# Mutating a nanobody against a DUF2202 protein from Thermococcaceae

The target, a DUF2202 domain-containing protein: MDMVLQLIEKYNLTDPVEGKGIGEFSNPEIQALYNQLVARGEESEIEALKVGALIEEIDIKDLEEWLSKVDNEDIKIVFENLMEGSKNHLRAFTKVLANNYGVKYSPQVLSEEEYQSIVGN

The starting nanobody: QVQLQESGGGLVQAGGSLRLSCAASGTTVSRTNMGWYRQAPGKERELVAGIYPADITVYADSVKSRFTISRDNAKNTVYLQMNSLKPEDTAVYYCAAGSLLLLRYDYWGQGTQVTVSS

Structure prediction before any mutation:
Amino acid sequence: MDMVLQLIEKYNLTDPVEGKGIGEFSNPEIQALYNQLVARGEESEIEALKVGALIEEIDIKDLEEWLSKVDNEDIKIVFENLMEGSKNHLRAFTKVLANNYGVKYSPQVLSEEEYQSIVGN
Amino acid sequence: QVQLQESGGGLVQAGGSLRLSCAASGTTVSRTNMGWYRQAPGKERELVAGIYPADITVYADSVKSRFTISRDNAKNTVYLQMNSLKPEDTAVYYCAAGSLLLLRYDYWGQGTQVTVSS
Repeated sequence: MDMVLQLIEKYNLTDPVEGKGIGEFSNPEIQALYNQLVARGEESEIEALKVGALIEEIDIKDLEEWLSKVDNEDIKIVFENLMEGSKNHLRAFTKVLANNYGVKYSPQVLSEEEYQSIVGN
Repeated sequence: QVQLQESGGGLVQAGGSLRLSCAASGTTVSRTNMGWYRQAPGKERELVAGIYPADITVYADSVKSRFTISRDNAKNTVYLQMNSLKPEDTAVYYCAAGSLLLLRYDYWGQGTQVTVSS
């Protein structure tokens, strides 16, 4: 469930509301999306891993867009490091799905080409 | 770039049904957050329904159980099936596309009018 916590932290940064608890958002669209991802990840270990992989795809795409807009070099380095961490997590989640459960993850946010450049050999 | 074209609006009696379509180009609807928004005169634009990667859907409380958002990936098209329409559903309906984590819908259609007569 570390990936659910990562989603909470990311959405709290984009929708910060003073006095809100963990997993509470002021934007009702974000709140509904968060609730559905948590519920899906709680169904099984396979679904938790798939939700984790989906979150990492979202993180990678969002960081790519932020990197294209940022002109501060110190912030770029932080975002590049976060993106490499997300790529490592994506590789790990998809490897566990394949090796432990025989499940081949298909990318749902990244293009097939970009996904394969990250996880494939 | 991304272009969105809505269709299917019109005049309908209360209790009736309509199906809105949003044909997209320049983006892949299965990999992008897509939404239907509406704006009645004198009101702010509001979310009606959203569809996201991994087949996640959300609905405004006012339309829950009456409206269904769906997509056809082969046609790169998003639909809004509207059943049990009420006069308060009268609005211009907009298709929107954007990034999930930016929480911004950068691309909008021109809108299609839905009018529900009492």

The site was mostly helical. The nanobody's CDR2 lay along target Glu29 to Arg40, CDR3 reached toward target Tyr11, Ile58, Asp62 and Trp66, and CDR1 met the target loop around Val109. Numbering is sequential along each chain, with no antibody scheme applied.

All structures and outcomes here were computed, so they are plausible but untested by experiment. Each mutant was built on, and compared with, the best design so far, called the template.

## I56L/L100T

Put simply, I56L/L100T was predicted to make the nanobody stick much more tightly. In CDR2, Leu56 covered target Leu33, Gln36 and Leu37 as isoleucine had. In CDR3, position 100 left target Ile58 and grazed Asp62, Glu65 and Lys69, charged company that may suit a small polar threonine. CDR2 also gained contacts with target Leu33 and Leu54. This mutant became the template.

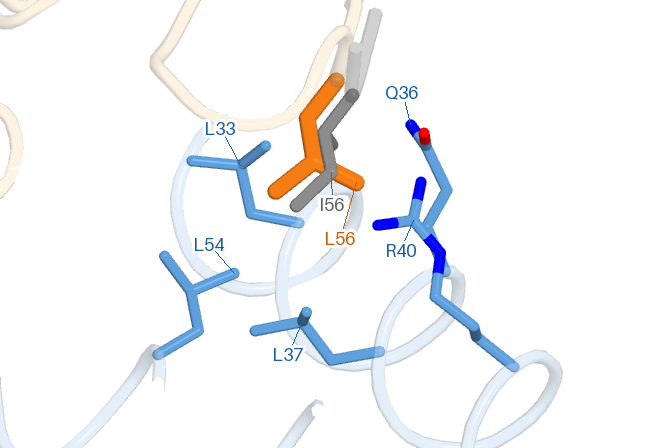
I56L beside target Leu33, Gln36 and Leu37, with the old side chain gray, the new one orange and target residues blue. These views use one predicted model apiece and draw its polar contacts as dashes; some don't hold up in repeat predictions, and the text doesn't count them.

## V58N/L101F

Against the template, V58N/L101F improved predicted binding. The pose shifted, and Phe101 in CDR3 lay against target Tyr11, Leu33 and Ile58, where leucine had touched Thr14; the backbone hydrogen bond to target Asp62 survived. Asn58 in CDR2 gave up valine's packing on target Ala32 and Leu33. An aromatic ring filling a hydrophobic patch seemed the likelier source of the gain, and both mutations were carried forward.

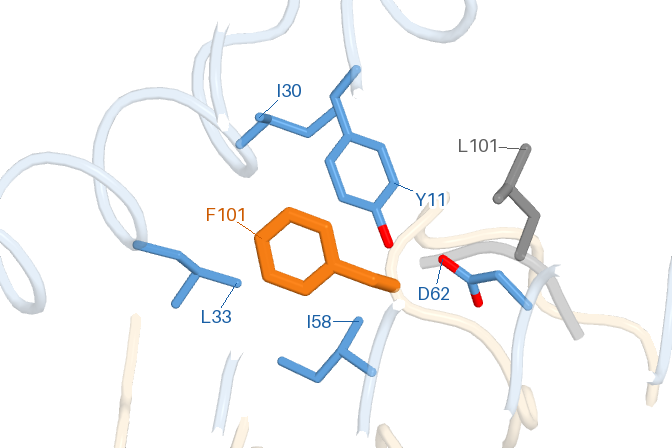
L101F near target Tyr11, Leu33 and Ile58, with the old binder laid onto the new pose.

## Y52W/T100K/D106N

The interface with Y52W/T100K/D106N was likely far worse, and the model could not place the nanobody reliably. Tyr52 in CDR2 had hydrogen-bonded to target Glu29 and rested on Leu33, which a bulkier indole might not reproduce. The CDR3 mutations looked sensible near acidic target Glu65, adding a positive charge and removing a negative one, but did not rescue the mutant.

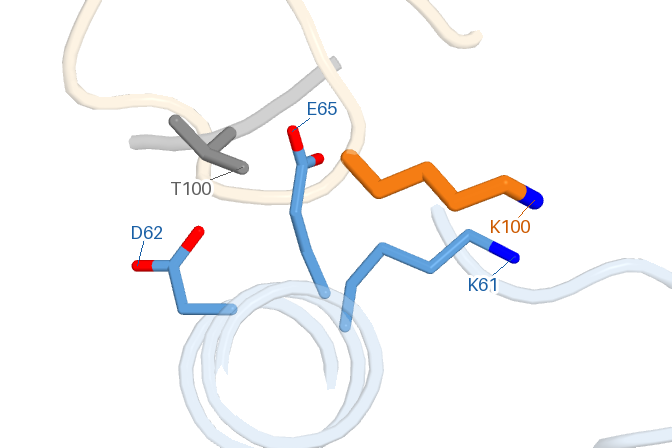
T100K near target Lys61, Asp62 and Glu65, with the mutant laid onto the template's pose.

## Y52L/Y105K

Y52L/Y105K was predicted to loosen the grip greatly, again leaving no dependable pose. Tyr52 and CDR3's Tyr105 had both hydrogen-bonded to target Glu29. Leucine has no donor in its side chain, and any attraction between lysine and the glutamate was apparently not enough.

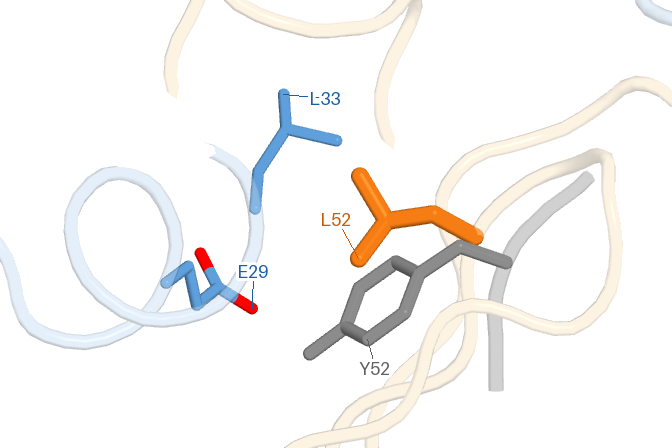
Y52L beside target Glu29 and Leu33.

## Y52H/L56I

Relative to the template, Y52H/L56I diminished modelled binding. His52 kept the hydrogen bond to target Glu29 but lost tyrosine's packing on Glu29 and Leu33, suggesting that the larger ring mattered too. Ile56 touched the same residues as leucine, while nanobody Ala54 lost target Leu54.

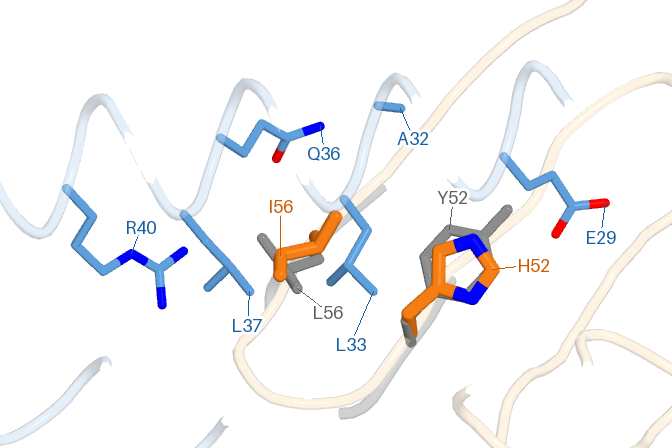
L56I and Y52H along target Glu29, Leu33, Gln36 and Leu37.

## S30T/F101Y/Y105H

S30T/F101Y/Y105H likely gave a much poorer interface. Tyr101 abandoned the hydrophobic patch for target Asp62 and Trp66, hydrogen-bonding to the latter, perhaps because its hydroxyl was awkward to bury. His105 failed to hold target Glu29. In CDR1, Thr30 only brushed target Gln108, as serine had.

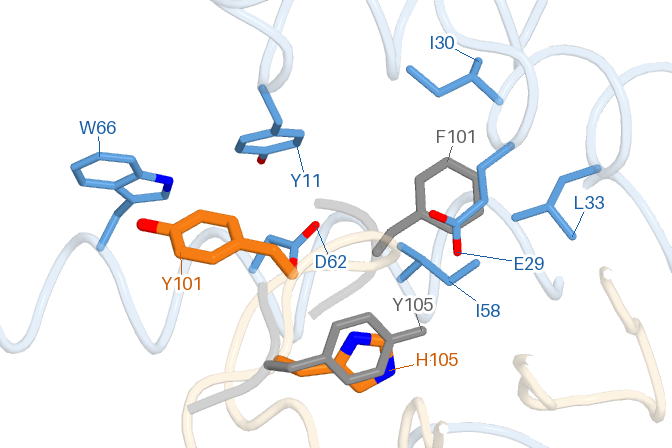
F101Y and Y105H with target Tyr11, Glu29, Leu33, Ile58, Asp62 and Trp66.

## N58I/D106N

With N58I/D106N, the nanobody was expected to stick far less tightly. Yet Ile58 added packing against target Glu29, Ala32 and Leu33, and Asn106 removed a negative charge near target Glu65. Nanobody Arg31 did slip off target Val109, but the contacts hardly explained so large a drop.

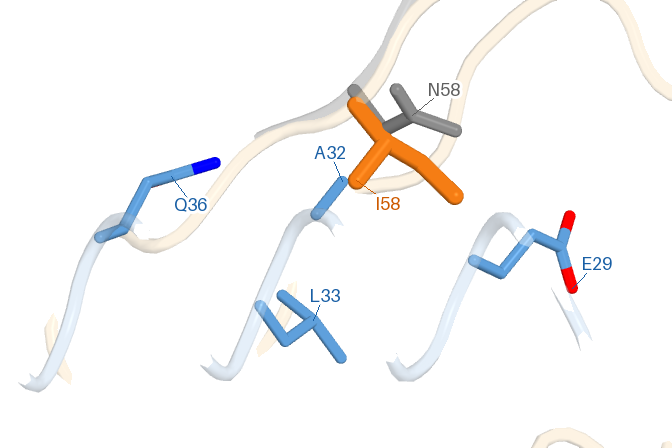
N58I beside target Glu29, Ala32 and Leu33.

## Y52T/S99R

Y52T/S99R sharply reduced predicted binding, and no convincing complex emerged. Threonine was probably too short to replace Tyr52 against target Glu29 and Leu33. In CDR3, Ser99 had hydrogen-bonded to target Glu65; arginine offered a complementary charge but much more bulk.

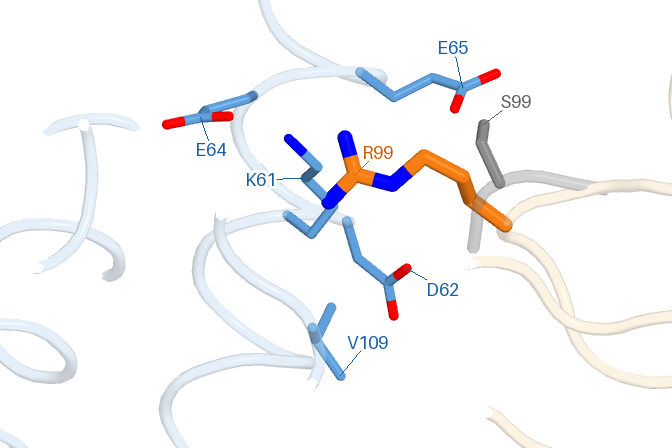
S99R near target Asp62 and Glu65, with the mutant laid onto the template's pose.

## R31K/L102G

The R31K/L102G interface was likely worse than the template's. Lys31 in CDR1 preserved the hydrogen bonds to the backbone of target Pro107 and Leu110 and still met Val109, but lost arginine's packing on Leu110 and Ser111. Gly102 in CDR3 left target Thr14 and Trp66 uncovered. Nanobody Phe101 also lost its backbone bond to target Asp62, possibly because glycine loosened the loop.

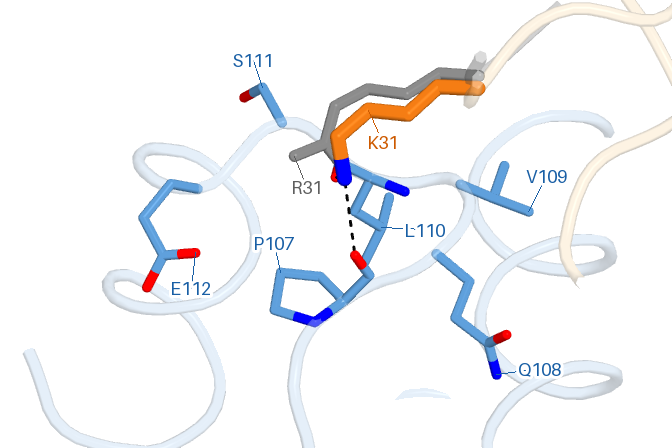
R31K against the target loop from Pro107 to Glu112.

## A54G/T100L/F101L

A54G/T100L/F101L made the nanobody less sticky in the model. Gly54 in CDR2 retained the backbone bond to target Arg40, but had no methyl to offer Leu54. Leu100 returned to target Ile58, while Leu101 lay against Asp62 instead of the hydrophobic patch. Lost nonpolar contact was a plausible cause.

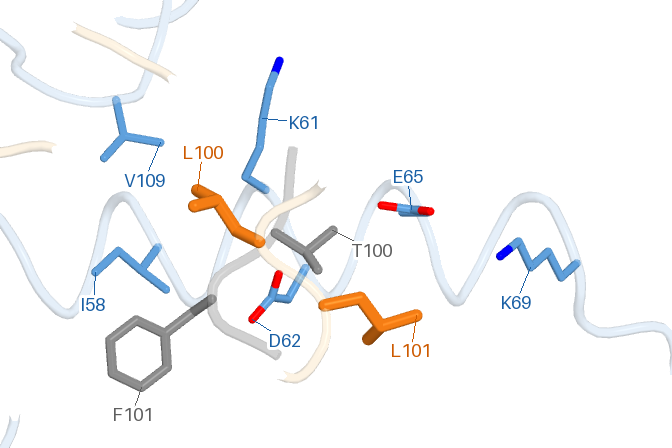
F101L and T100L near target Ile58, Asp62 and Glu65, with the old binder laid onto the new pose.

## P53Y/F101Y/L102I

Compared with the template, P53Y/F101Y/L102I greatly weakened predicted binding and left the pose uncertain. Three hydrophobic contacts were altered together: CDR2's Pro53 on target Val109, Phe101 on its patch, and Leu102 on target Thr14 and Trp66. Added bulk, a hydroxyl or different branching could each have spoiled the fit.

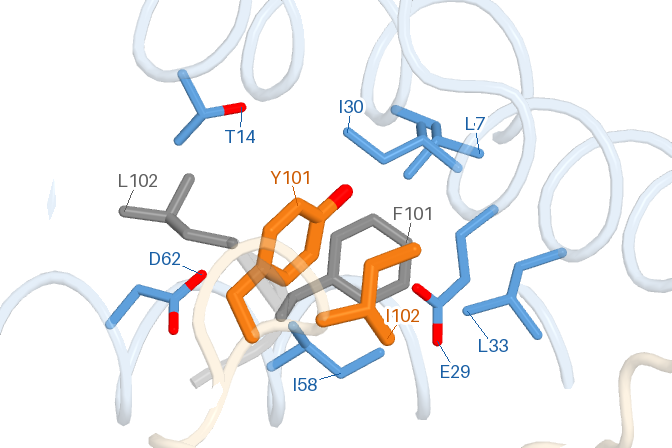
F101Y and L102I near target Thr14, Leu33, Ile58 and Asp62.

## L102Y/Y105F

L102Y/Y105F probably made for a poorer interface. Tyr102 met target Ile30 instead of Thr14 and Trp66. Phe105, lacking the hydroxyl, no longer engaged target Glu29, and nanobody Tyr52 stopped packing on that glutamate too. This was consistent with Glu29 favoring a polar partner at 105.

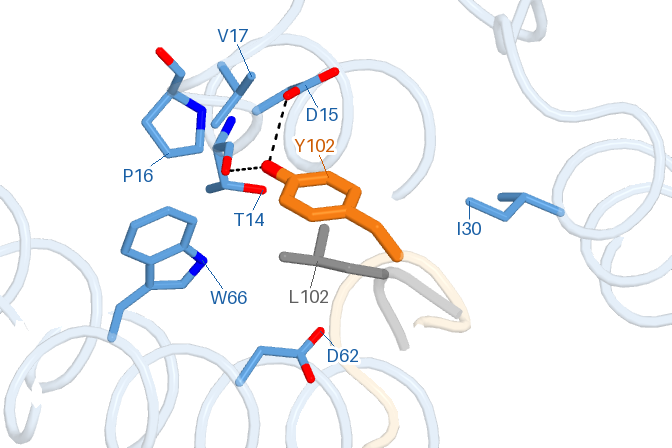
L102Y among target Thr14, Ile30 and Trp66.

## N58V/T100L/F101L

N58V/T100L/F101L was computed to make the nanobody hold less tightly. It restored the starting sequence except for Leu56. Val58 packed against target Glu29, Ala32 and Leu33, and both CDR3 leucines touched target Ile58, but Leu101 missed Tyr11 and Leu33. Leu56 alone thus could not reproduce the template's advantage.

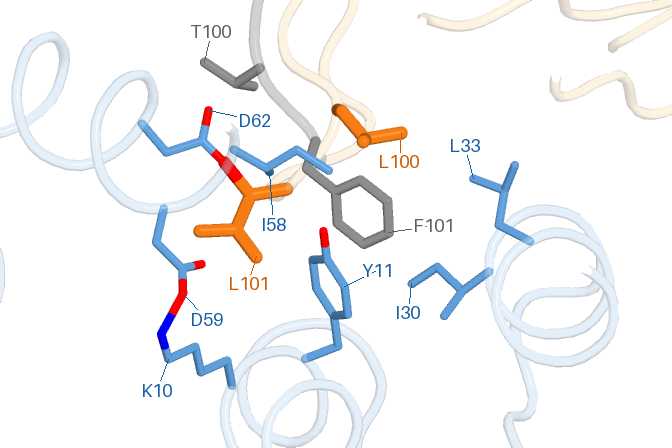
F101L and T100L near target Tyr11, Leu33, Ile58 and Asp62.

## R31Y/S99R

R31Y/S99R lowered expected binding far below the template's. Tyr31 touched target Ile58 and Val109 but lost arginine's hydrogen bonds to the loop backbone. Arg99 lay on target Trp66 rather than pairing with Glu65. The nanobody shifted, pulling its Pro53, Ala54 and Thr100 off their former partners, which suggested that Arg31 had helped set the pose.

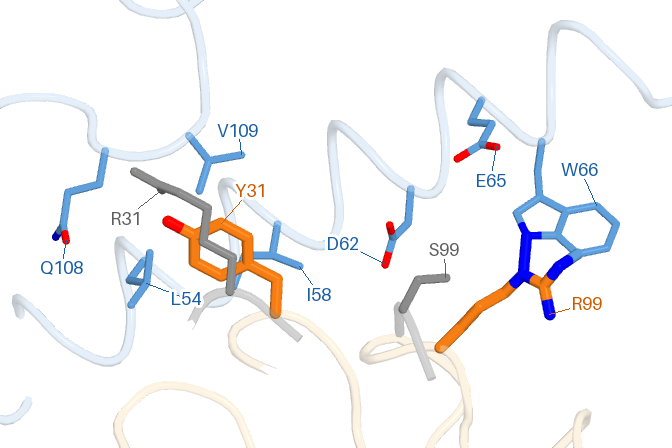
R31Y and S99R with target Ile58, Glu65, Trp66 and Val109.

## A54L/Y105S

The A54L/Y105S interface was likely much worse, with no trustworthy placement. Ala54 had sat close against target Arg40 and Leu54, where leucine may not fit. Serine at 105 was probably too short to reach target Glu29.

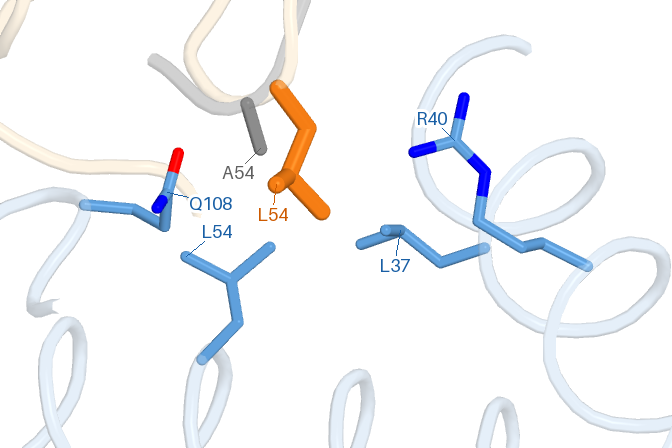
A54L among target Leu37, Arg40 and Leu54.

## S99N/R104Q/Y105R

S99N/R104Q/Y105R was predicted to make the nanobody stick more tightly. Arg105 turned tyrosine's hydrogen bond with target Glu29 into a salt bridge. Asn99 lost serine's bond to target Glu65, and position 104 in CDR3 made no persistent contact before or after. The charge pair was the most obvious explanation, though it was not tested alone. All three mutations were kept.

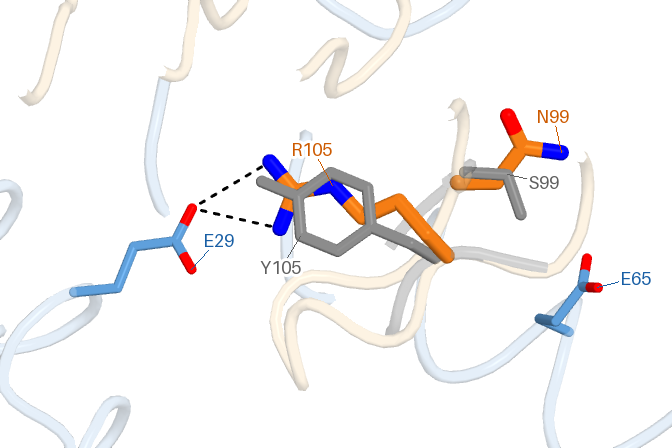
S99N and Y105R with target Glu29 and Glu65.

## The final design

The best design carried I56L/V58N/S99N/L100T/L101F/R104Q/Y105R. Its modelled interface was confident and its predicted binding far better than at the start.

Its sequence: QVQLQESGGGLVQAGGSLRLSCAASGTTVSRTNMGWYRQAPGKERELVAGIYPADLTNYADSVKSRFTISRDNAKNTVYLQMNSLKPEDTAVYYCAAGNTFLLQRDYWGQGTQVTVSS

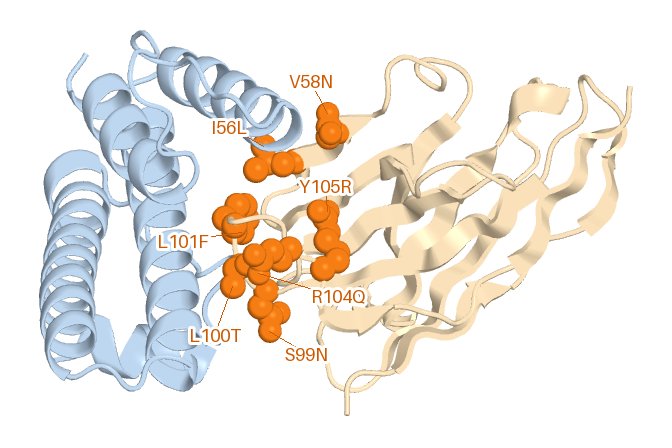
The final complex, with the target pale blue, the nanobody pale orange and side chains that differ from the start as orange spheres.

## What this target wants

Since mutations always came in groups, the preferences at single positions remain inferences. The predictions favored two partners for target Glu29: tyrosine at nanobody position 52, supplying a hydroxyl and a ring against target Leu33, and arginine at 105. They also favored Arg31 gripping the backbone of the target's Val109 loop.

Between these polar anchors, the preferred nanobody side chains were hydrophobic: Phe101 on target Leu33 and Ile58, Leu102 on Thr14 and Trp66, Leu56 on Leu33 and Leu37, Pro53 on Val109, and a compact Ala54 on Leu54. Modest polar residues were accommodated at 58, 99 and 100.

On this evidence, the things to avoid are replacing Tyr52, putting tyrosine at 101 or arginine at 99, and stripping away the side chains at 54 or 102. Extra packing and the removal of a like charge did not guarantee better predicted binding.